Engineer: What is the target?

Analyst: Ferrous iron transport protein A from Flavobacteriales, possibly just one domain of it.

Engineer: The target sequence is: MTTLLDLEIEKKAIILEVLPSPLSAKMAEMGIIEGEELSLTFKAPFGDPIAIEMNGSLLSLRKNEASLVKIQLI

The starting binder is a nanobody: QVQLQESGGGLVQPGGSLRLSCTASESLRGIVIIGWYRQISGKERELVARIRIGSGKTDYSDSVKGRFTITRDNTKNTVYLQMNSLKRGDTAVYYCNAIRLSPDGLNDIWGQGTQVTVSS

Structure prediction before any mutation:
Amino acid sequence: MTTLLDLEIEKKAIILEVLPSPLSAKMAEMGIIEGEELSLTFKAPFGDPIAIEMNGSLLSLRKNEASLVKIQLI
Amino acid sequence: QVQLQESGGGLVQPGGSLRLSCTASESLRGIVIIGWYRQISGKERELVARIRIGSGKTDYSDSVKGRFTITRDNTKNTVYLQMNSLKRGDTAVYYCNAIRLSPDGLNDIWGQGTQVTVSS
């Protein structure tokens, strides 16, 4: 299973699923939903936090949020 | 606290060139994107050029593509904006901007701005 934690800098991916959790509503409010395209812009040391680009915007995610995002590389 | 210092602004004739510099007071660690915005009198601040620290990829506004080049000196915590073929419409205050990522999220850091005036 490939999650957003596995994405390399500047690689693009499409969101396959956001795994159910107490964080699901926050993720949806950020626009992190199935079918959206994203790319990884930055990883802090130890992979937490990260910055992604999505629909022209820069978003930050903590490691526990990123682990919930299943992706397919494109 | 990271501070940004711009230099290189001034008066130049149409068709001339200037090189702007932006130096960060600390390492560029934690900086995701750094670049230049400008404010033309009577208008909102607009993107000119940005560089992503992690990959080196750049963005340019359509109005400056082919004329302006953003570069980075990895050894000096500095980014440059080479501005060629300047036009009167490039007259503006140019601001350096950096976006820093911390555990608390993303935040913007702005320089004080440097005036560029293109006039004959």

Where is the site?

Analyst: It spans target strand residues E10, T41, F42, I50, A51, E53, L58, L59 and S60, and loop residues I9, A44, P45, P49 and R62. Numbering runs sequentially along each chain, without an antibody scheme. Every structure and outcome here is computed by a predictive model, not measured.

Engineer: Take the starting nanobody as the running best. Do G to S at position 30 and L to R at position 101 damage binding?

Analyst: They do; predicted binding suffers badly. In CDR1, G30 only grazes the target's F42, while L101 in CDR3 rests against the target's F42, P49 and I50. The mutant has no reliable pose. A charge on that nonpolar patch is a plausible cause, but the two mutations can't be separated.

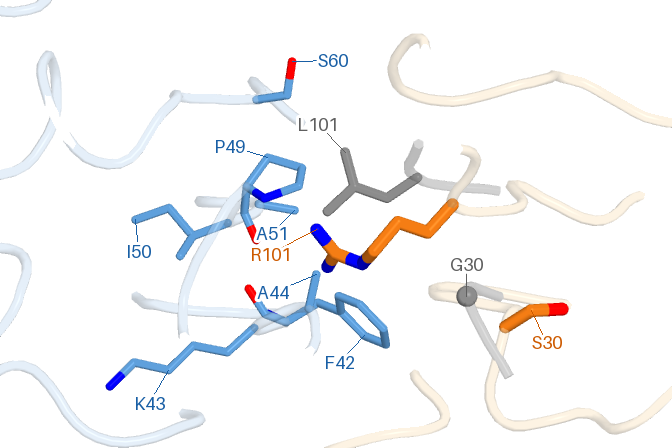
L to R at position 101 and G to S at position 30, overlaid on the earlier pose near F42, P49 and I50, with old side chains gray, new ones orange and target residues blue. Each close-up shows one of several predicted models, with close polar atoms joined by dashes; the text follows the consensus of the predictions, so the two can differ.

Engineer: Does I to L at position 99 improve affinity?

Analyst: No, predicted affinity drops sharply. I99 in CDR3 lies against the target's L58, and with leucine the model can't place the binder confidently. The two residues are equally large and similarly hydrophobic, so shape probably matters: isoleucine branches closer to the backbone.

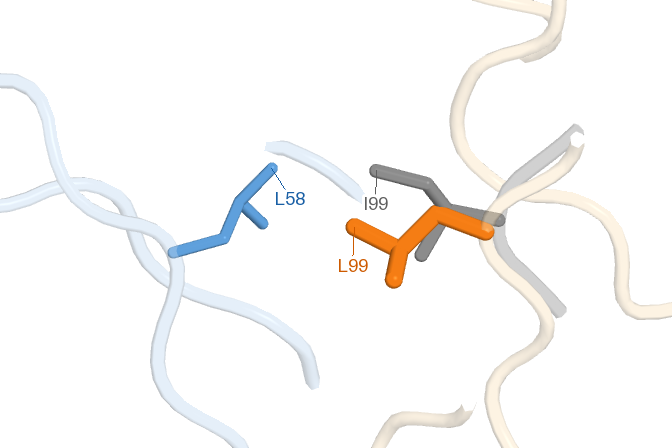
I to L at position 99, beside the target's L58.

Engineer: What is the net effect of V to H at position 32 with L to M at position 106?

Analyst: A large predicted loss. V32 in CDR1 nestles among the target's T41, F42, A51 and L58, and L106 in CDR3 covers its L58, L59 and S60. No dependable pose remains. Histidine is bulkier and more polar, methionine more flexible, and either could disturb the fit.

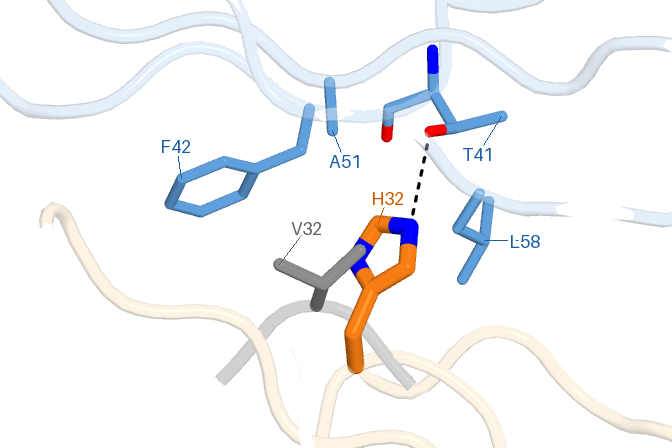
V to H at position 32, among the target's T41, F42, A51 and L58.

Engineer: Assess whether G to A at position 54 damages binding.

Analyst: It doesn't; predicted binding improves, and this mutant becomes the running best. G54 in CDR2 hardly reaches the target's I9, whereas alanine packs against it. The added methyl probably fills a small hydrophobic gap and may also steady the loop.

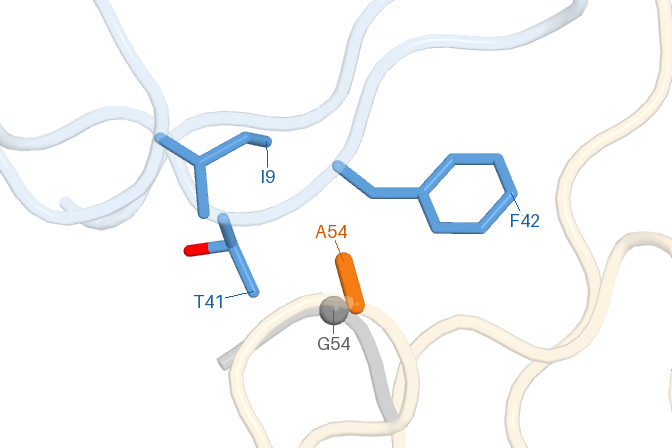
G to A at position 54, with the target's I9, T41 and F42.

Engineer: Is affinity improved by V to Q at position 32 plus P to F at position 103?

Analyst: No, modelled affinity falls steeply. V32 sits in its largely nonpolar niche, and P103 in CDR3 brushes the target's P49 and R62. The mutant's placement is uncertain. Glutamine may suit the niche poorly, or losing proline may loosen CDR3; the pair doesn't tell us which.

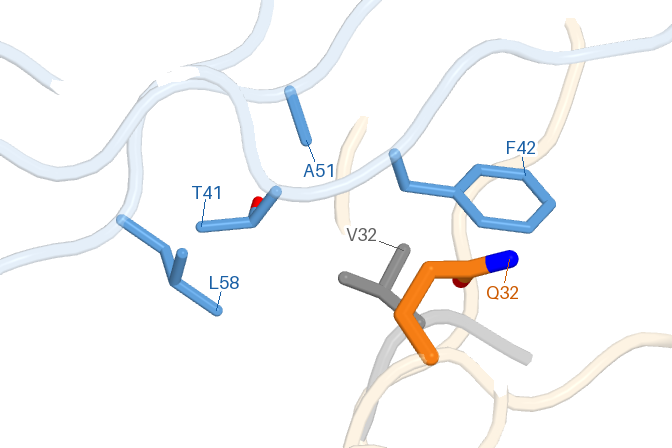
V to Q at position 32, near the target's T41, F42, A51 and L58.

Engineer: What is the net effect of L to Y at position 101?

Analyst: A heavy loss in predicted binding. Leucine fits against the target's F42, P49 and I50, but tyrosine yields no trustworthy pose. Its rigid ring and polar hydroxyl may be more than that patch can accommodate.

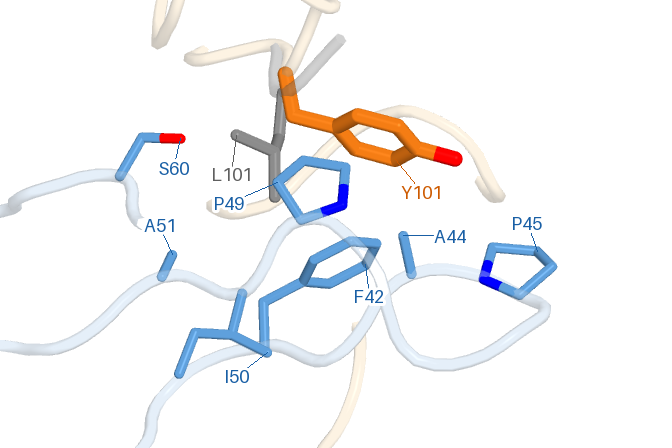
L to Y at position 101, with target residues including F42, P49 and I50.

Engineer: Does binding suffer if L to Y at position 101 comes with I to L at position 33?

Analyst: It does, severely, in the prediction. I33 in CDR1 only skims the target's T41 and L58, and the mutant again lacks a settled pose. Tyrosine alone does comparable damage, so we learn only that L33 doesn't rescue it.

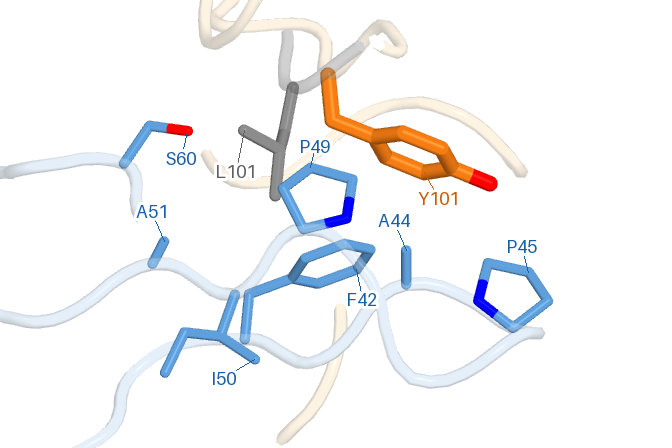
L to Y at position 101, near the target's F42, P49, I50 and A51.

Engineer: Tell me whether I to V at position 99 improves affinity.

Analyst: No, predicted affinity is about steady, and the running best keeps I99. Valine contacts the target's L58 just as isoleucine does. Both branch at the beta carbon and leucine doesn't, which suggests that branching matters more here than length.

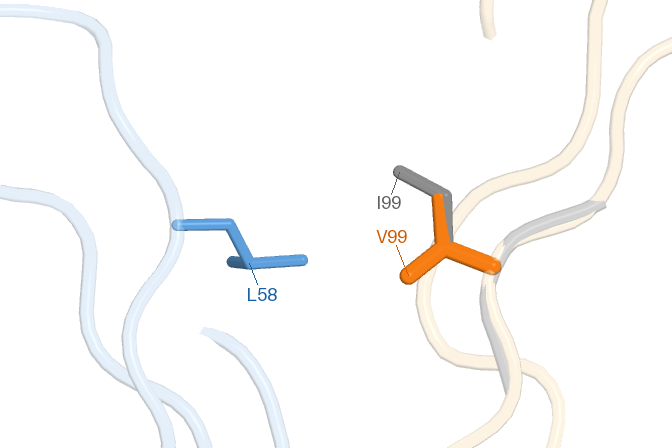
I to V at position 99, next to the target's L58.

Engineer: What comes of I to G at position 31?

Analyst: A large net loss in computed binding. This CDR1 position has only a glancing contact with the target's F42, before and after, but neighbouring V32 loses its contact with the target's A51. Isoleucine may brace the loop so that V32 sits properly, which flexible glycine would do poorly.

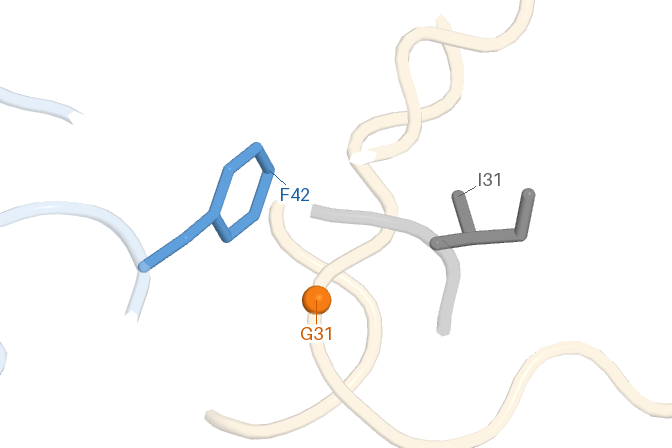
I to G at position 31, near the target's F42, with the old binder overlaid on the new pose.

Engineer: Does V to H at position 32 damage binding on its own?

Analyst: It does; predicted binding suffers greatly. Valine's fit among the target's T41, F42, A51 and L58 gives way to no reliable pose. The niche seems to need something compact and nonpolar. Histidine could therefore account for the earlier loss alongside M106, whose own effect stays unknown.

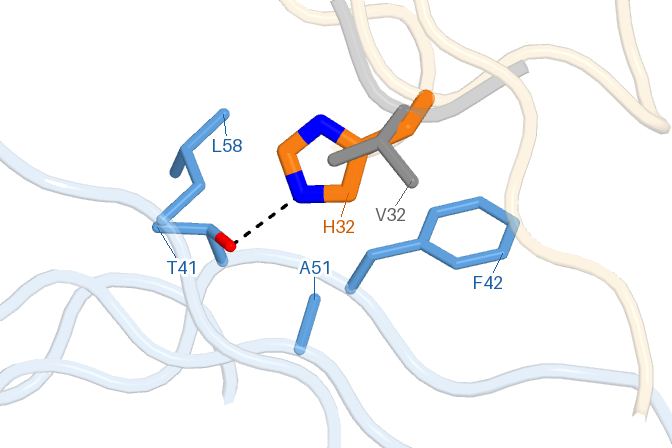
V to H at position 32, surrounded by the target's T41, F42, A51 and L58.

Engineer: Do R to Y at position 50 and S to H at position 55 improve affinity?

Analyst: No, predicted affinity plunges. Both are in CDR2, where R50 lightly touches the target's E53, and S55 lies against its E10 and hydrogen-bonds to it. The model finds no convincing arrangement for the mutant. Losing a positive charge near these glutamates could hurt, as could crowding the serine's place with a ring.

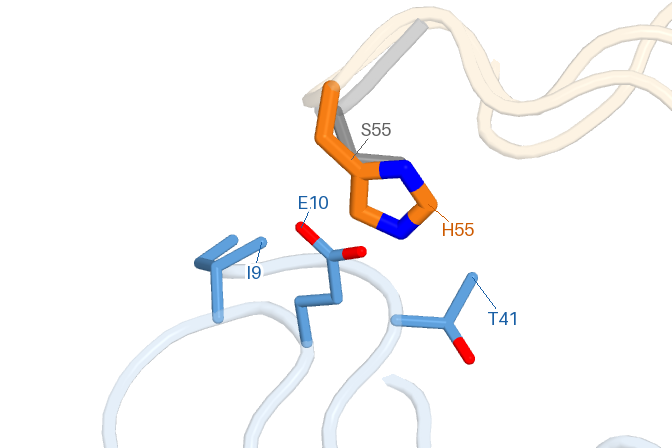
S to H at position 55, with the target's I9, E10 and T41.

Engineer: What is the net effect of R to Q at position 52?

Analyst: A large predicted loss. In the running best, R52 in CDR2 forms salt bridges with the target's E10 and E53 and leans on its T41. Glutamine keeps the T41 contact but, being neutral, loses the bridges. That points to charge pairing as the arginine's main contribution.

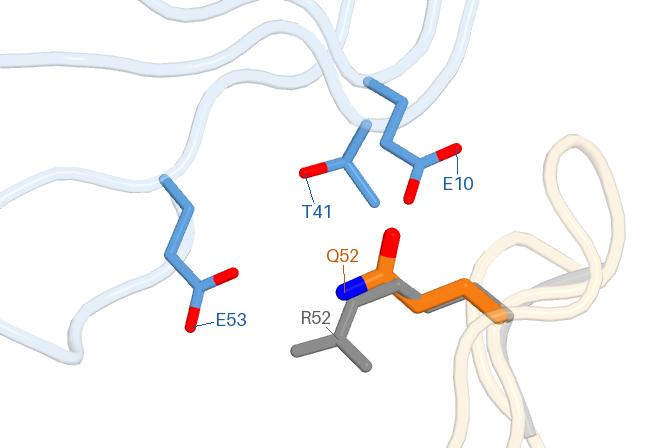
R to Q at position 52, with the target's E10, T41 and E53.

Engineer: Assess whether S to L at position 102 damages binding.

Analyst: It doesn't; predicted binding is roughly stable, and S102 stays. Serine and leucine alike make only marginal contact with the target's P49. The extra hydrophobic bulk apparently finds little to cover from this part of CDR3.

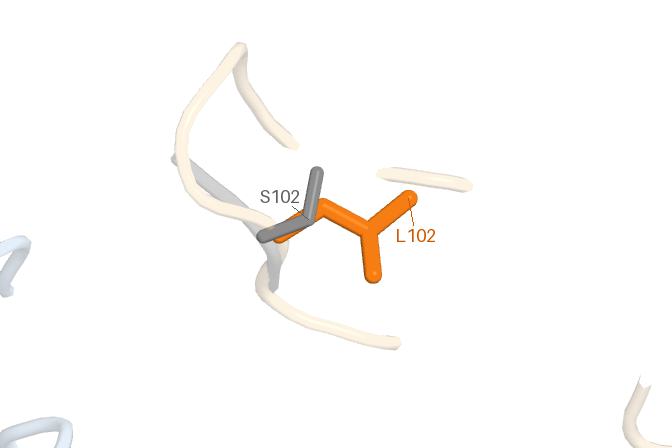
S to L at position 102, with no target residue near enough to draw.

Engineer: Does affinity improve with R to I at position 29 and K to R at position 57?

Analyst: Yes, predicted affinity improves, and both mutations enter the running best. R29 in CDR1 grazes the target's P45, while I29 makes no lasting contact. In CDR2, K57 forms a salt bridge with the target's E10; R57 packs against E10 and bridges both it and E53, although the binder's R52 gives up its E10 bridge. Arginine's broad charged tip may span the glutamates better, but neither mutation is tested alone.

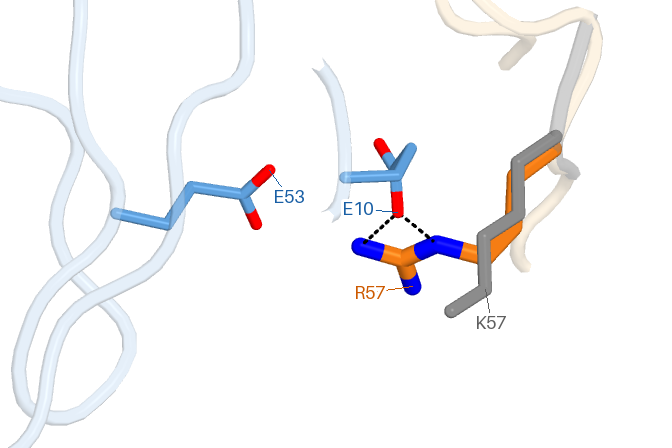
K to R at position 57, with the target's E10 and E53.

Engineer: What is the net effect of G to T at position 105?

Analyst: A net loss in predicted binding. Either residue at this CDR3 position scarcely meets the target's S60. The mutant actually gains a backbone hydrogen bond from P103 and a salt bridge from D104, both to the target's R62, so the contacts don't explain the loss.

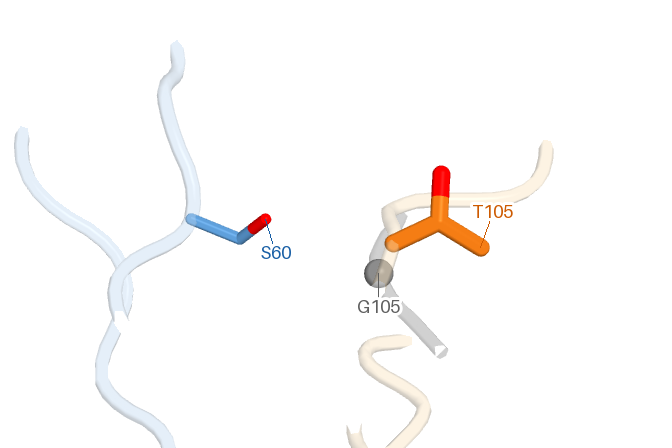
G to T at position 105, near the target's S60.

Engineer: Does L to P at position 101 damage binding?

Analyst: It does; modelled binding suffers, though less than with tyrosine. Proline keeps leucine's contacts with the target's F42 and P49 but misses I50, and the binder's V32 comes away from the target's T41. Proline is nonpolar, yet probably too short to fill the patch, and it constrains the backbone.

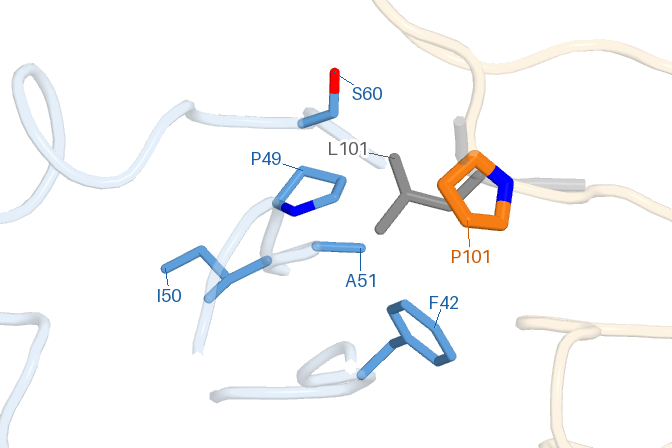
L to P at position 101, with the target's F42, P49, I50, A51 and S60.

Engineer: Does G to H at position 30 improve affinity?

Analyst: Yes, predicted affinity improves, and this mutant becomes the running best. Glycine merely brushes the target's F42, whereas histidine reaches its P45. A flat ring laid against proline plausibly extends the interface onto that target loop.

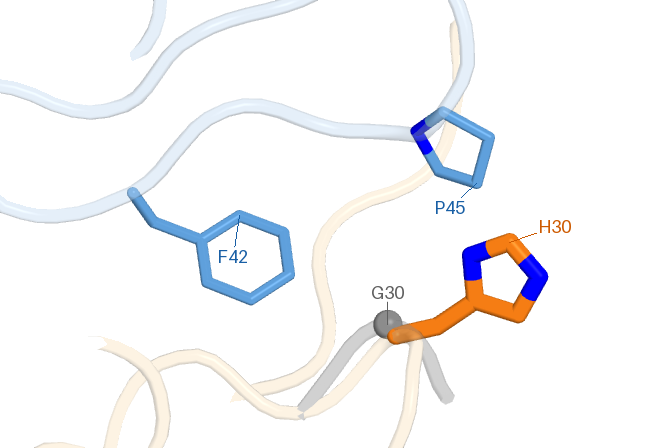
G to H at position 30, with the target's F42 and P45.

Engineer: Which design is best overall?

Analyst: That one, carrying I29, H30, A54 and R57. It is predicted to bind far better than the start, with a confidently modelled interface. Its sequence is: QVQLQESGGGLVQPGGSLRLSCTASESLIHIVIIGWYRQISGKERELVARIRIASGRTDYSDSVKGRFTITRDNTKNTVYLQMNSLKRGDTAVYYCNAIRLSPDGLNDIWGQGTQVTVSS

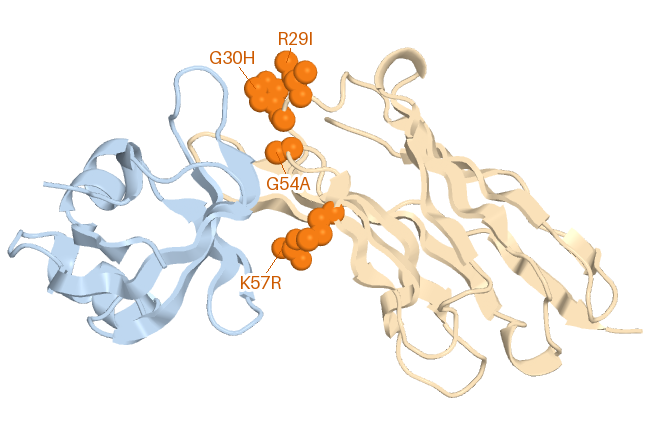
The final complex, with the target pale blue, the binder pale orange and side chains that differ from the start as orange spheres.

Engineer: What does this target want from a binder?

Analyst: The predictions favor closely fitted aliphatic side chains over the target's F42, P49, I50, A51 and L58: compact valine at binder position 32, beta-branched isoleucine or valine at 99, and leucine at 101. L106 adds to that packing, though it is never varied alone. For the target's E10 and E53, they favor positive charge, with R52 and probably R57, beside the hydrogen-bonding S55. At the edges, they favor A54 against the target's I9 and H30 against its P45.

They argue against histidine at 32, leucine at 99, tyrosine or proline at 101, and removing the charge at 52. They also favor keeping I31 and G105, which hardly contact the target but may help shape the binding loops.